# Substitutions in a minibinder against a Burkholderiales lytic transglycosylase

The target is a lytic transglycosylase from Burkholderiales, possibly a single domain of this enzyme that cleaves bacterial cell wall glycans. Its binding site comprises a long loop and parts of the neighbouring helices.

Target sequence: MVAGFALLPAVASASCWEEAAQRYGIDPLLLKAIAWQESRGWTGAIGPKLPDGNQALGLMQINTIHLPALAKFGIRREDLFDACINQKVGAWILADCMRRFGQIWRAVGCYYAGPGSKNFSAQEKYVSGVRRYYEGYRCKSSPKGCACEGS

Starting binder, 88 residues: MSLLDGLSPEEIAEAAAELREQLKRFEEGGEETEPFDEDEEFSEEAGEAQNRIFDRLTAGFSEEEKERVREAISRRPSALSEALRRFQ

In silico complex, binder last:
Amino acid sequence: MVAGFALLPAVASASCWEEAAQRYGIDPLLLKAIAWQESRGWTGAIGPKLPDGNQALGLMQINTIHLPALAKFGIRREDLFDACINQKVGAWILADCMRRFGQIWRAVGCYYAGPGSKNFSAQEKYVSGVRRYYEGYRCKSSPKGCACEGS
Amino acid sequence: MSLLDGLSPEEIAEAAAELREQLKRFEEGGEETEPFDEDEEFSEEAGEAQNRIFDRLTAGFSEEEKERVREAISRRPSALSEALRRFQ
Repeated sequence: MVAGFALLPAVASASCWEEAAQRYGIDPLLLKAIAWQESRGWTGAIGPKLPDGNQALGLMQINTIHLPALAKFGIRREDLFDACINQKVGAWILADCMRRFGQIWRAVGCYYAGPGSKNFSAQEKYVSGVRRYYEGYRCKSSPKGCACEGS
Repeated sequence: MSLLDGLSPEEIAEAAAELREQLKRFEEGGEETEPFDEDEEFSEEAGEAQNRIFDRLTAGFSEEEKERVREAISRRPSALSEALRRFQ
């Protein structure tokens, strides 16, 4: 039965964060925390040019190195300034990192540095920031207050 | 409260002109980057407000000009609120 997936207004109240996160089984608050870390929620963000000529674009700072793969889905460079498209692409990248490393915080480090990076100290700094924002989001979203101790 | 609340279309147009002047100064003066405040509390609403301000002020801009503004704001996030300052 697939009646729940076709042409449904039932997700009209769901944000693009929730849609992107649900597709990959990711907590939408984690995607929001990454976006805050990356751009402070600024959909027009343009990162500095890297030595290879690539740069990070938009809300979740999608590296333009992904554009050849994204072209297969009809996603162009200028589309990365669309918040909803950017959120879905960011979730897709994080999901690939999750498949590679099997642990969410290592996947977040992979999101930052790419799957082949050996710069573990920079990854740990990035992860620490995202984790702090994520736990803050969870505490604000909880009606019972801060029971947000990590294990 | 939105920084755009209570502004007339003429005041929006004046703020857009100020943003264009800030873009010119940015491009003439070189690239200064404002660092994010690492201790600033995150706010989903603040990000959404900033995005709305960008959209309103640049509605009449070409895509090329919007790209240049995106780059300038990415180096200096306070530029949007500064464009609105004289109406406060």

The site runs from target K32 and W36 through the loop S39 to K49, and includes R77, F81 and Y137. The binder faces it with a loop and its second and third helices. All structures, and all gains, losses and ties, are computed estimates rather than measurements.

Substitutions are in the binder. Each variant is built on and compared with the working design, the best one so far.

## 1. S74→M

With S74→M, the variant ranks far worse. In helix 3, binder S74 lies against target I46 and hydrogen-bonds to its backbone and to target W42. Methionine is longer and lacks the hydroxyl, which may matter here, but no reliable pose emerges to show its contacts.

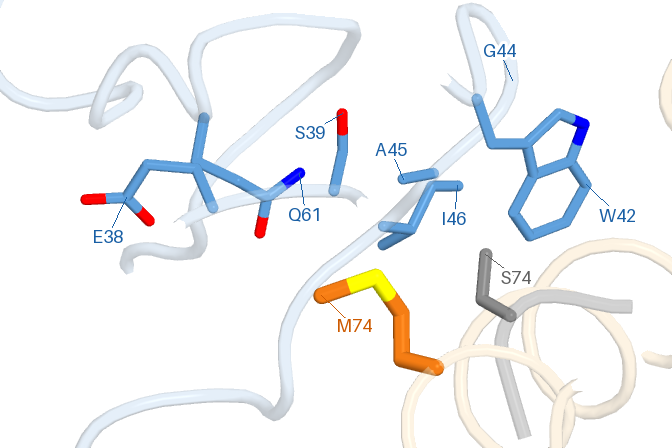
Binder S74→M near target W42, A45 and I46, with the old side chain gray, the new one orange and target residues blue. These views use one predicted model apiece and draw its polar contacts as dashes; a bond that most other predictions lack is treated as absent in the text.

## 2. F36→V

F36→V is predicted to bind more weakly. The ring of binder loop residue F36 rests against target S39 and R40. A short, branched valine probably covers less of that surface, although the variant's placement is uncertain.

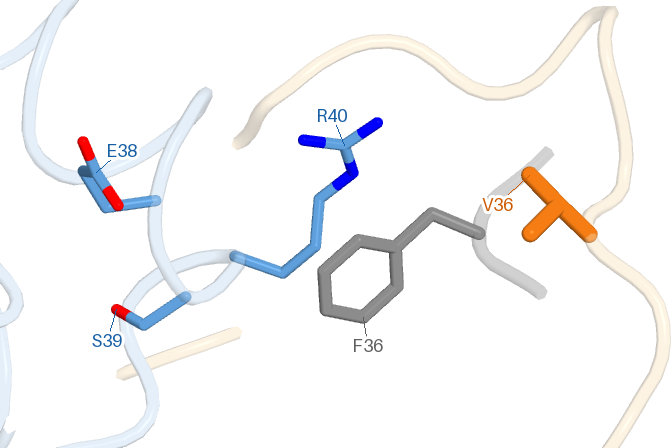
F36→V, laid onto the earlier pose, with target S39 and R40.

## 3. F54→A

The F54→A variant is expected to be a much weaker binder. Binder F54, in helix 2, contacts target W42. The variant cannot be positioned with confidence, but trimming the ring to a methyl group presumably leaves that tryptophan less covered.

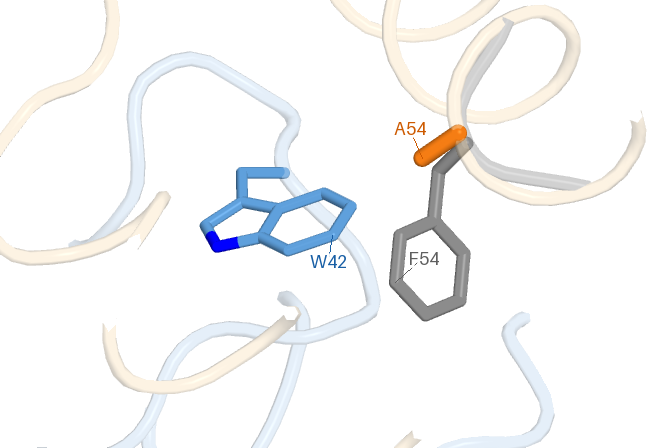
F54→A, laid onto the earlier pose, with target W42.

## 4. S43→N

S43→N ranks better and becomes the working design. Serine at this binder loop position only grazes target W36, whereas the larger asparagine settles against it. The added contact plausibly explains the gain. Binder E44 loses its close packing with target K32 but keeps their salt bridge.

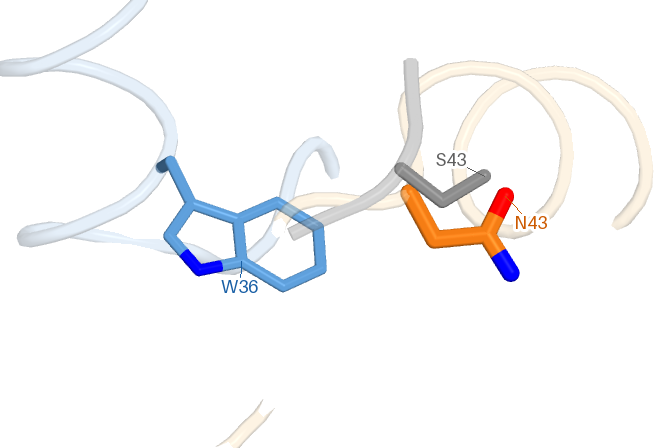
S43→N beside target W36.

## 5. E44→N

E44→N is predicted to weaken binding. The shorter, neutral asparagine gives up the binder loop's salt bridge to target K32 and merely brushes target K32, W36 and Y137. Losing the charge pair is a likely cause. Binder E38 also loses a backbone hydrogen bond to target R132, and binder R70 its contact with target W42.

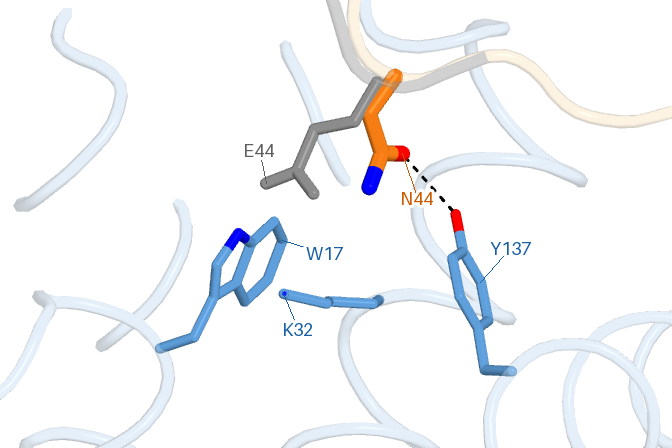
E44→N with target W17, K32 and Y137.

## 6. S74→P

S74→P ranks far below the working design. Proline cannot supply the serine's side-chain hydrogen bonding near target W42 and I46, and it tends to distort helices. Either could contribute, but the model finds no dependable binding arrangement.

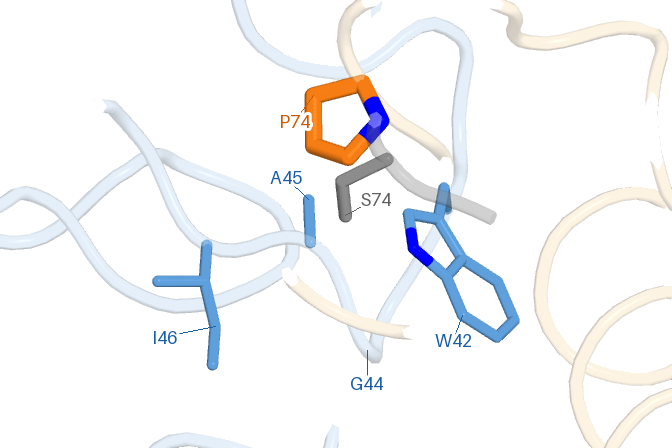
S74→P beside target W42, G44, A45 and I46.

## 7. E44→R and S74→V

Together, E44→R and S74→V are predicted to bind much more weakly. Arginine puts a positive charge where glutamate paired with target K32, and valine removes the hydroxyl beside target W42 and I46. The pose is unresolved, and neither substitution can be blamed individually.

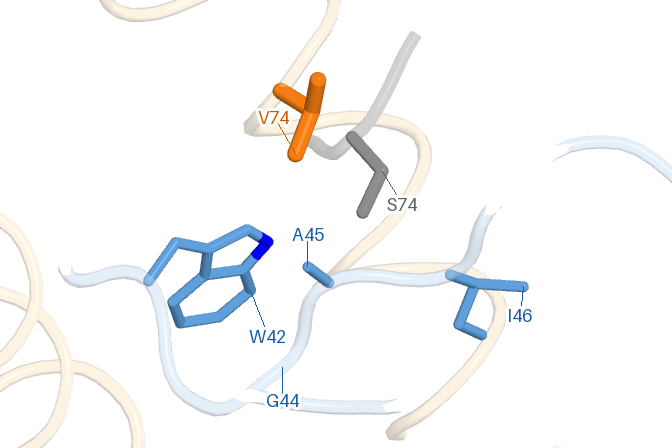
S74→V, laid onto the earlier pose, with target W42 and I46.

## 8. G47→I

G47→I yields what is expected to be a far weaker binder. Glycine in helix 2 makes only glancing contact with target R40 and G41, while isoleucine presses against G41. Binder F42 gains contacts with target W17 and K32, but binder F36 leaves target S39, and binder D37 and E38 lose backbone hydrogen bonds to target R40 and R132, respectively. The added bulk appears to disturb the seating of the binder loop.

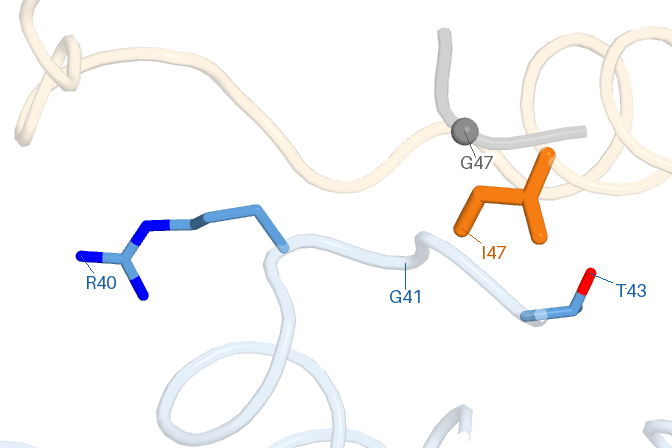
G47→I with target R40, G41 and T43.

## 9. E44→R and E67→D

The combination of E44→R and E67→D ranks far worse. Binder E67, in helix 3, touches target I46 and forms a salt bridge with target R77, which the shorter aspartate may struggle to reach. The charge opposite target K32 is also reversed again. No trustworthy pose results, and the two effects cannot be separated.

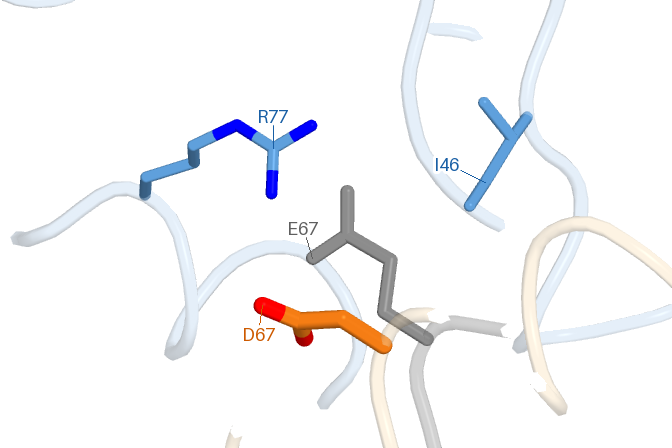
E67→D, laid onto the earlier pose, with target I46 and R77.

## 10. Q50→K and N51→Q

With Q50→K and N51→Q, the binder is predicted to bind more tightly, and both helix 2 substitutions are carried forward. Binder K50 contacts target W42, as the glutamine did. Binder N51 lay against target T43 and hydrogen-bonded to it and to the backbone of target G41 and T43. The longer Q51 keeps a bond to T43 and now both touches and hydrogen-bonds to W42.

Elsewhere, binder A46 reaches target W36, binder S74 loses its bond to target W42, and binder R70 loses contact with target F81. Closer engagement of the tryptophans may explain the gain, but neither substitution is tested alone.

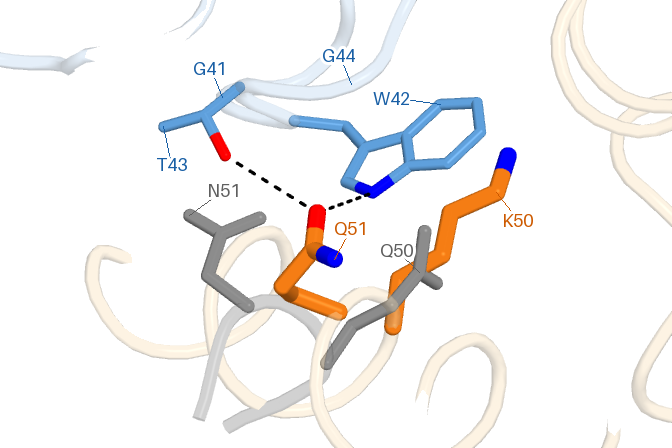
Q50→K and N51→Q with target G41, W42, T43 and G44.

## 11. S74→M

On the updated working design, S74→M ranks far worse. Methionine exchanges the hydrogen bond to the backbone of target I46 for contacts with target W42, A45 and Q61, and the pose shifts. Binder F42 picks up target W17, K32 and G41, but the binder loop loses its F36 contact with target S39, its E38 backbone bond to target R132 and its E40 salt bridge with target R40. In this background, the larger side chain seems to fit only at the loop's expense.

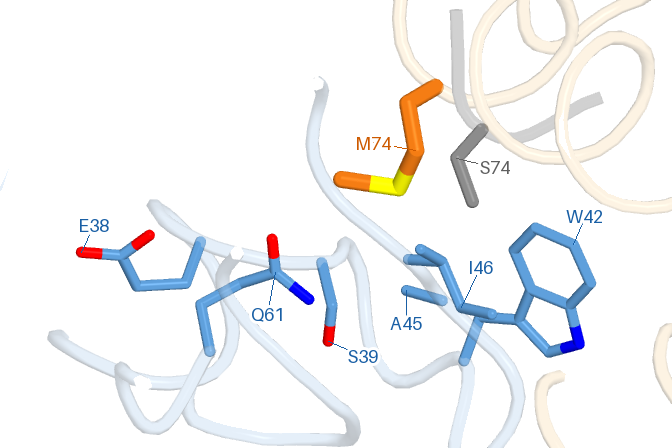
S74→M with target W42, A45, I46 and Q61.

## 12. F54→W

F54→W is expected to be a weaker binder. The larger ring still contacts target W42, and binder E40 and Q51 gain hydrogen bonds. However, binder F36, E38 and A46 lose their interactions with target S39, R132 and W36, respectively. Taken with the alanine variant, this suggests that phenylalanine is near the preferred size.

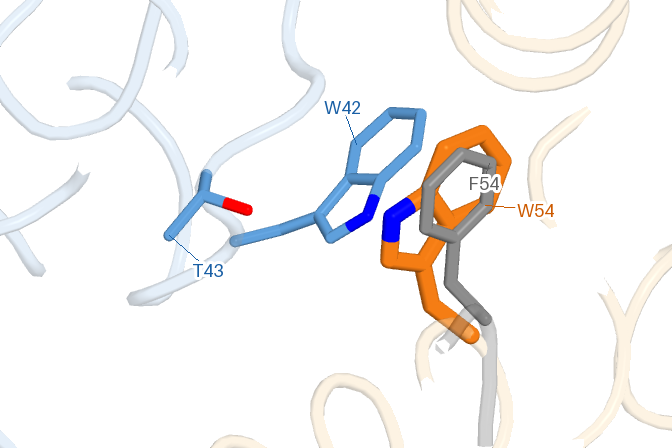
F54→W with target W42 and T43, the old binder laid onto the new pose.

## 13. A72→F and S74→M

The variant carrying A72→F and S74→M ranks better and becomes the working design. Binder M74 gives up the serine's bond to the backbone of target I46 and nestles against target W42, A45 and I46. Binder Q51 and R70 gain hydrogen bonds to the backbone of target G44, and R70 regains target F81.

Variant 11 differs only in lacking F72, so the phenylalanine is what makes methionine acceptable here. Yet binder position 72 has no persistent target contact with either residue, so the contacts do not explain its effect. It may alter how helix 3 sits within the binder. A72→F is not tested alone.

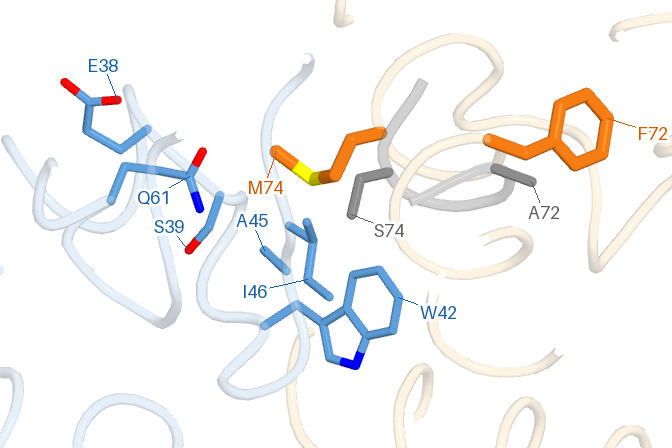
A72→F and S74→M with target W42, A45, I46 and Q61.

## 14. E71→K

Predicted binding is much weaker with E71→K. Binder E71, in helix 3, touches target I46, forms a salt bridge with target K49 and hydrogen-bonds to target Q55. Lysine keeps only the I46 contact and brings a like charge toward K49, which probably accounts for the drop. Binder Q51 gains a bond to target T43, while binder R70 loses target F81.

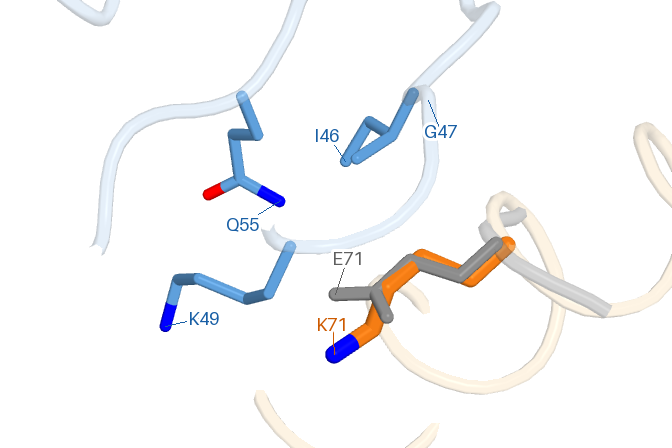
E71→K with target I46, K49 and Q55.

## 15. F36→L and R75→K

F36→L with R75→K ranks far worse. Leucine keeps the contact with target R40 but not S39, and binder D37 loses its backbone bond to target R40. Binder R70 also leaves target F81, while binder E41 gains a salt bridge with target K140. Either residue at binder position 75 only skims target P48. The contacts point toward position 36, but this pair does not isolate it.

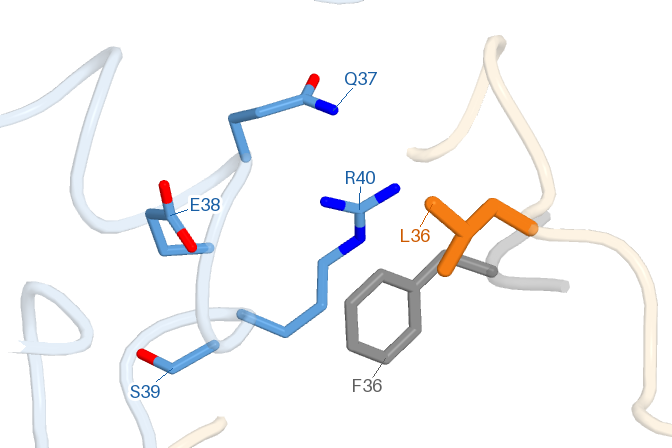
F36→L beside target S39 and R40.

## 16. F36→D

F36→D is predicted to bind more weakly. Aspartate forms a salt bridge with target R40 in place of the ring's packing against S39 and R40. Binder R70 loses its bond to target G44 and its contact with target F81, though binder Q51 gains a bond to target T43. As with valine and leucine, the loss of a broad, flat side chain may be the cost.

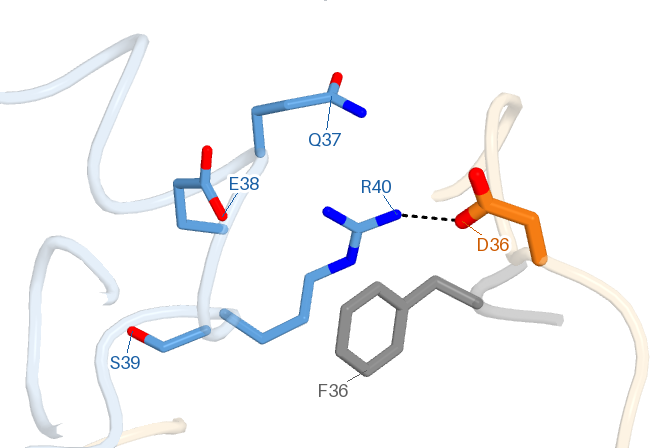
F36→D beside target S39 and R40.

## 17. E40→Y and R70→M

E40→Y and R70→M together give a variant expected to bind far more weakly. Binder E40, in the loop, touches target W36 and pairs with target R40. Binder R70, in helix 3, spans target W42, G44, I46 and F81 and hydrogen-bonds to the G44 backbone. Both charges are removed, but without a credible pose or single substitutions, their roles remain unresolved.

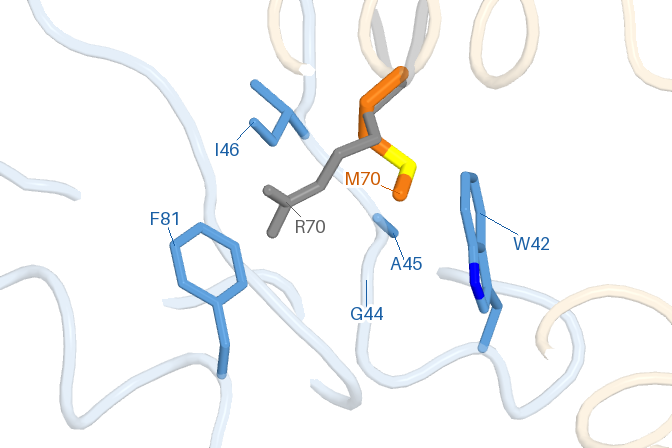
R70→M, laid onto the earlier pose, with target W42, G44, I46 and F81.

## 18. F42→N

F42→N ranks about the same, and the working design keeps phenylalanine. Asparagine at this binder loop position retains the contacts with target W36 and Y137, suggesting that an aromatic ring is not essential there.

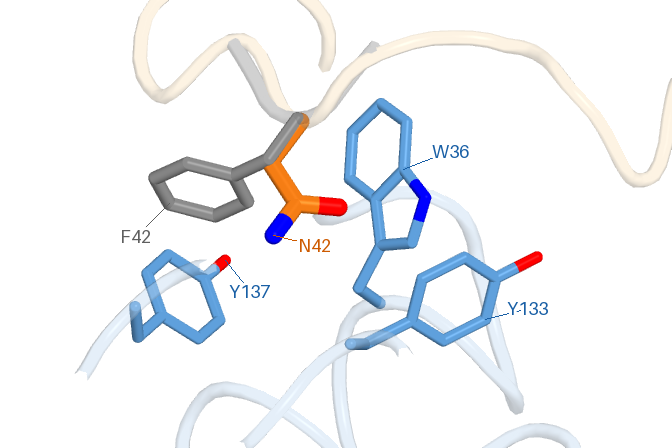
F42→N with target W36, Y133 and Y137.

## What the predictions favor

The best design is variant 13, which carries S43→N, Q50→K, N51→Q, A72→F and S74→M. It ranks far better than the starting binder, and its interface is predicted with confidence.

Final binder: MSLLDGLSPEEIAEAAAELREQLKRFEEGGEETEPFDEDEEFNEEAGEAKQRIFDRLTAGFSEEEKERVREFIMRRPSALSEALRRFQ

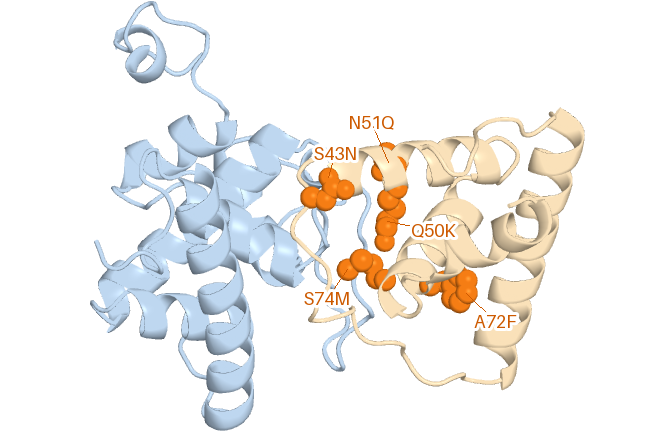
The final complex, with the target pale blue, the binder pale orange and side chains that differ from the start as orange spheres.

The predictions favor a binder that surrounds target W42 and I46. In the final design, binder K50, Q51, F54, R70, I73 and M74 enclose W42, while Q51 and R70 hydrogen-bond to the backbone of target G44. Phenylalanine suits binder position 54 better than alanine or tryptophan. Methionine at 74 is favored only alongside F72.

Around this core, the predictions favor acidic residues facing the target's positive charges. Binder E44 with target K32 and binder E71 with target K49 have the clearest support. Binder E40 with target R40 and binder E67 with target R77 are tested only in double substitutions. In the binder loop, the preference is for phenylalanine at 36, against target S39 and R40, and asparagine over serine at 43, near target W36. Position 42 accepts either phenylalanine or asparagine.

The changes to avoid are neutralizing or reversing those acidic residues, adding bulk at binder G47, and placing proline at 74. New contacts are a poor trade in these predictions when they loosen the binder loop's hold on target S39 and R40.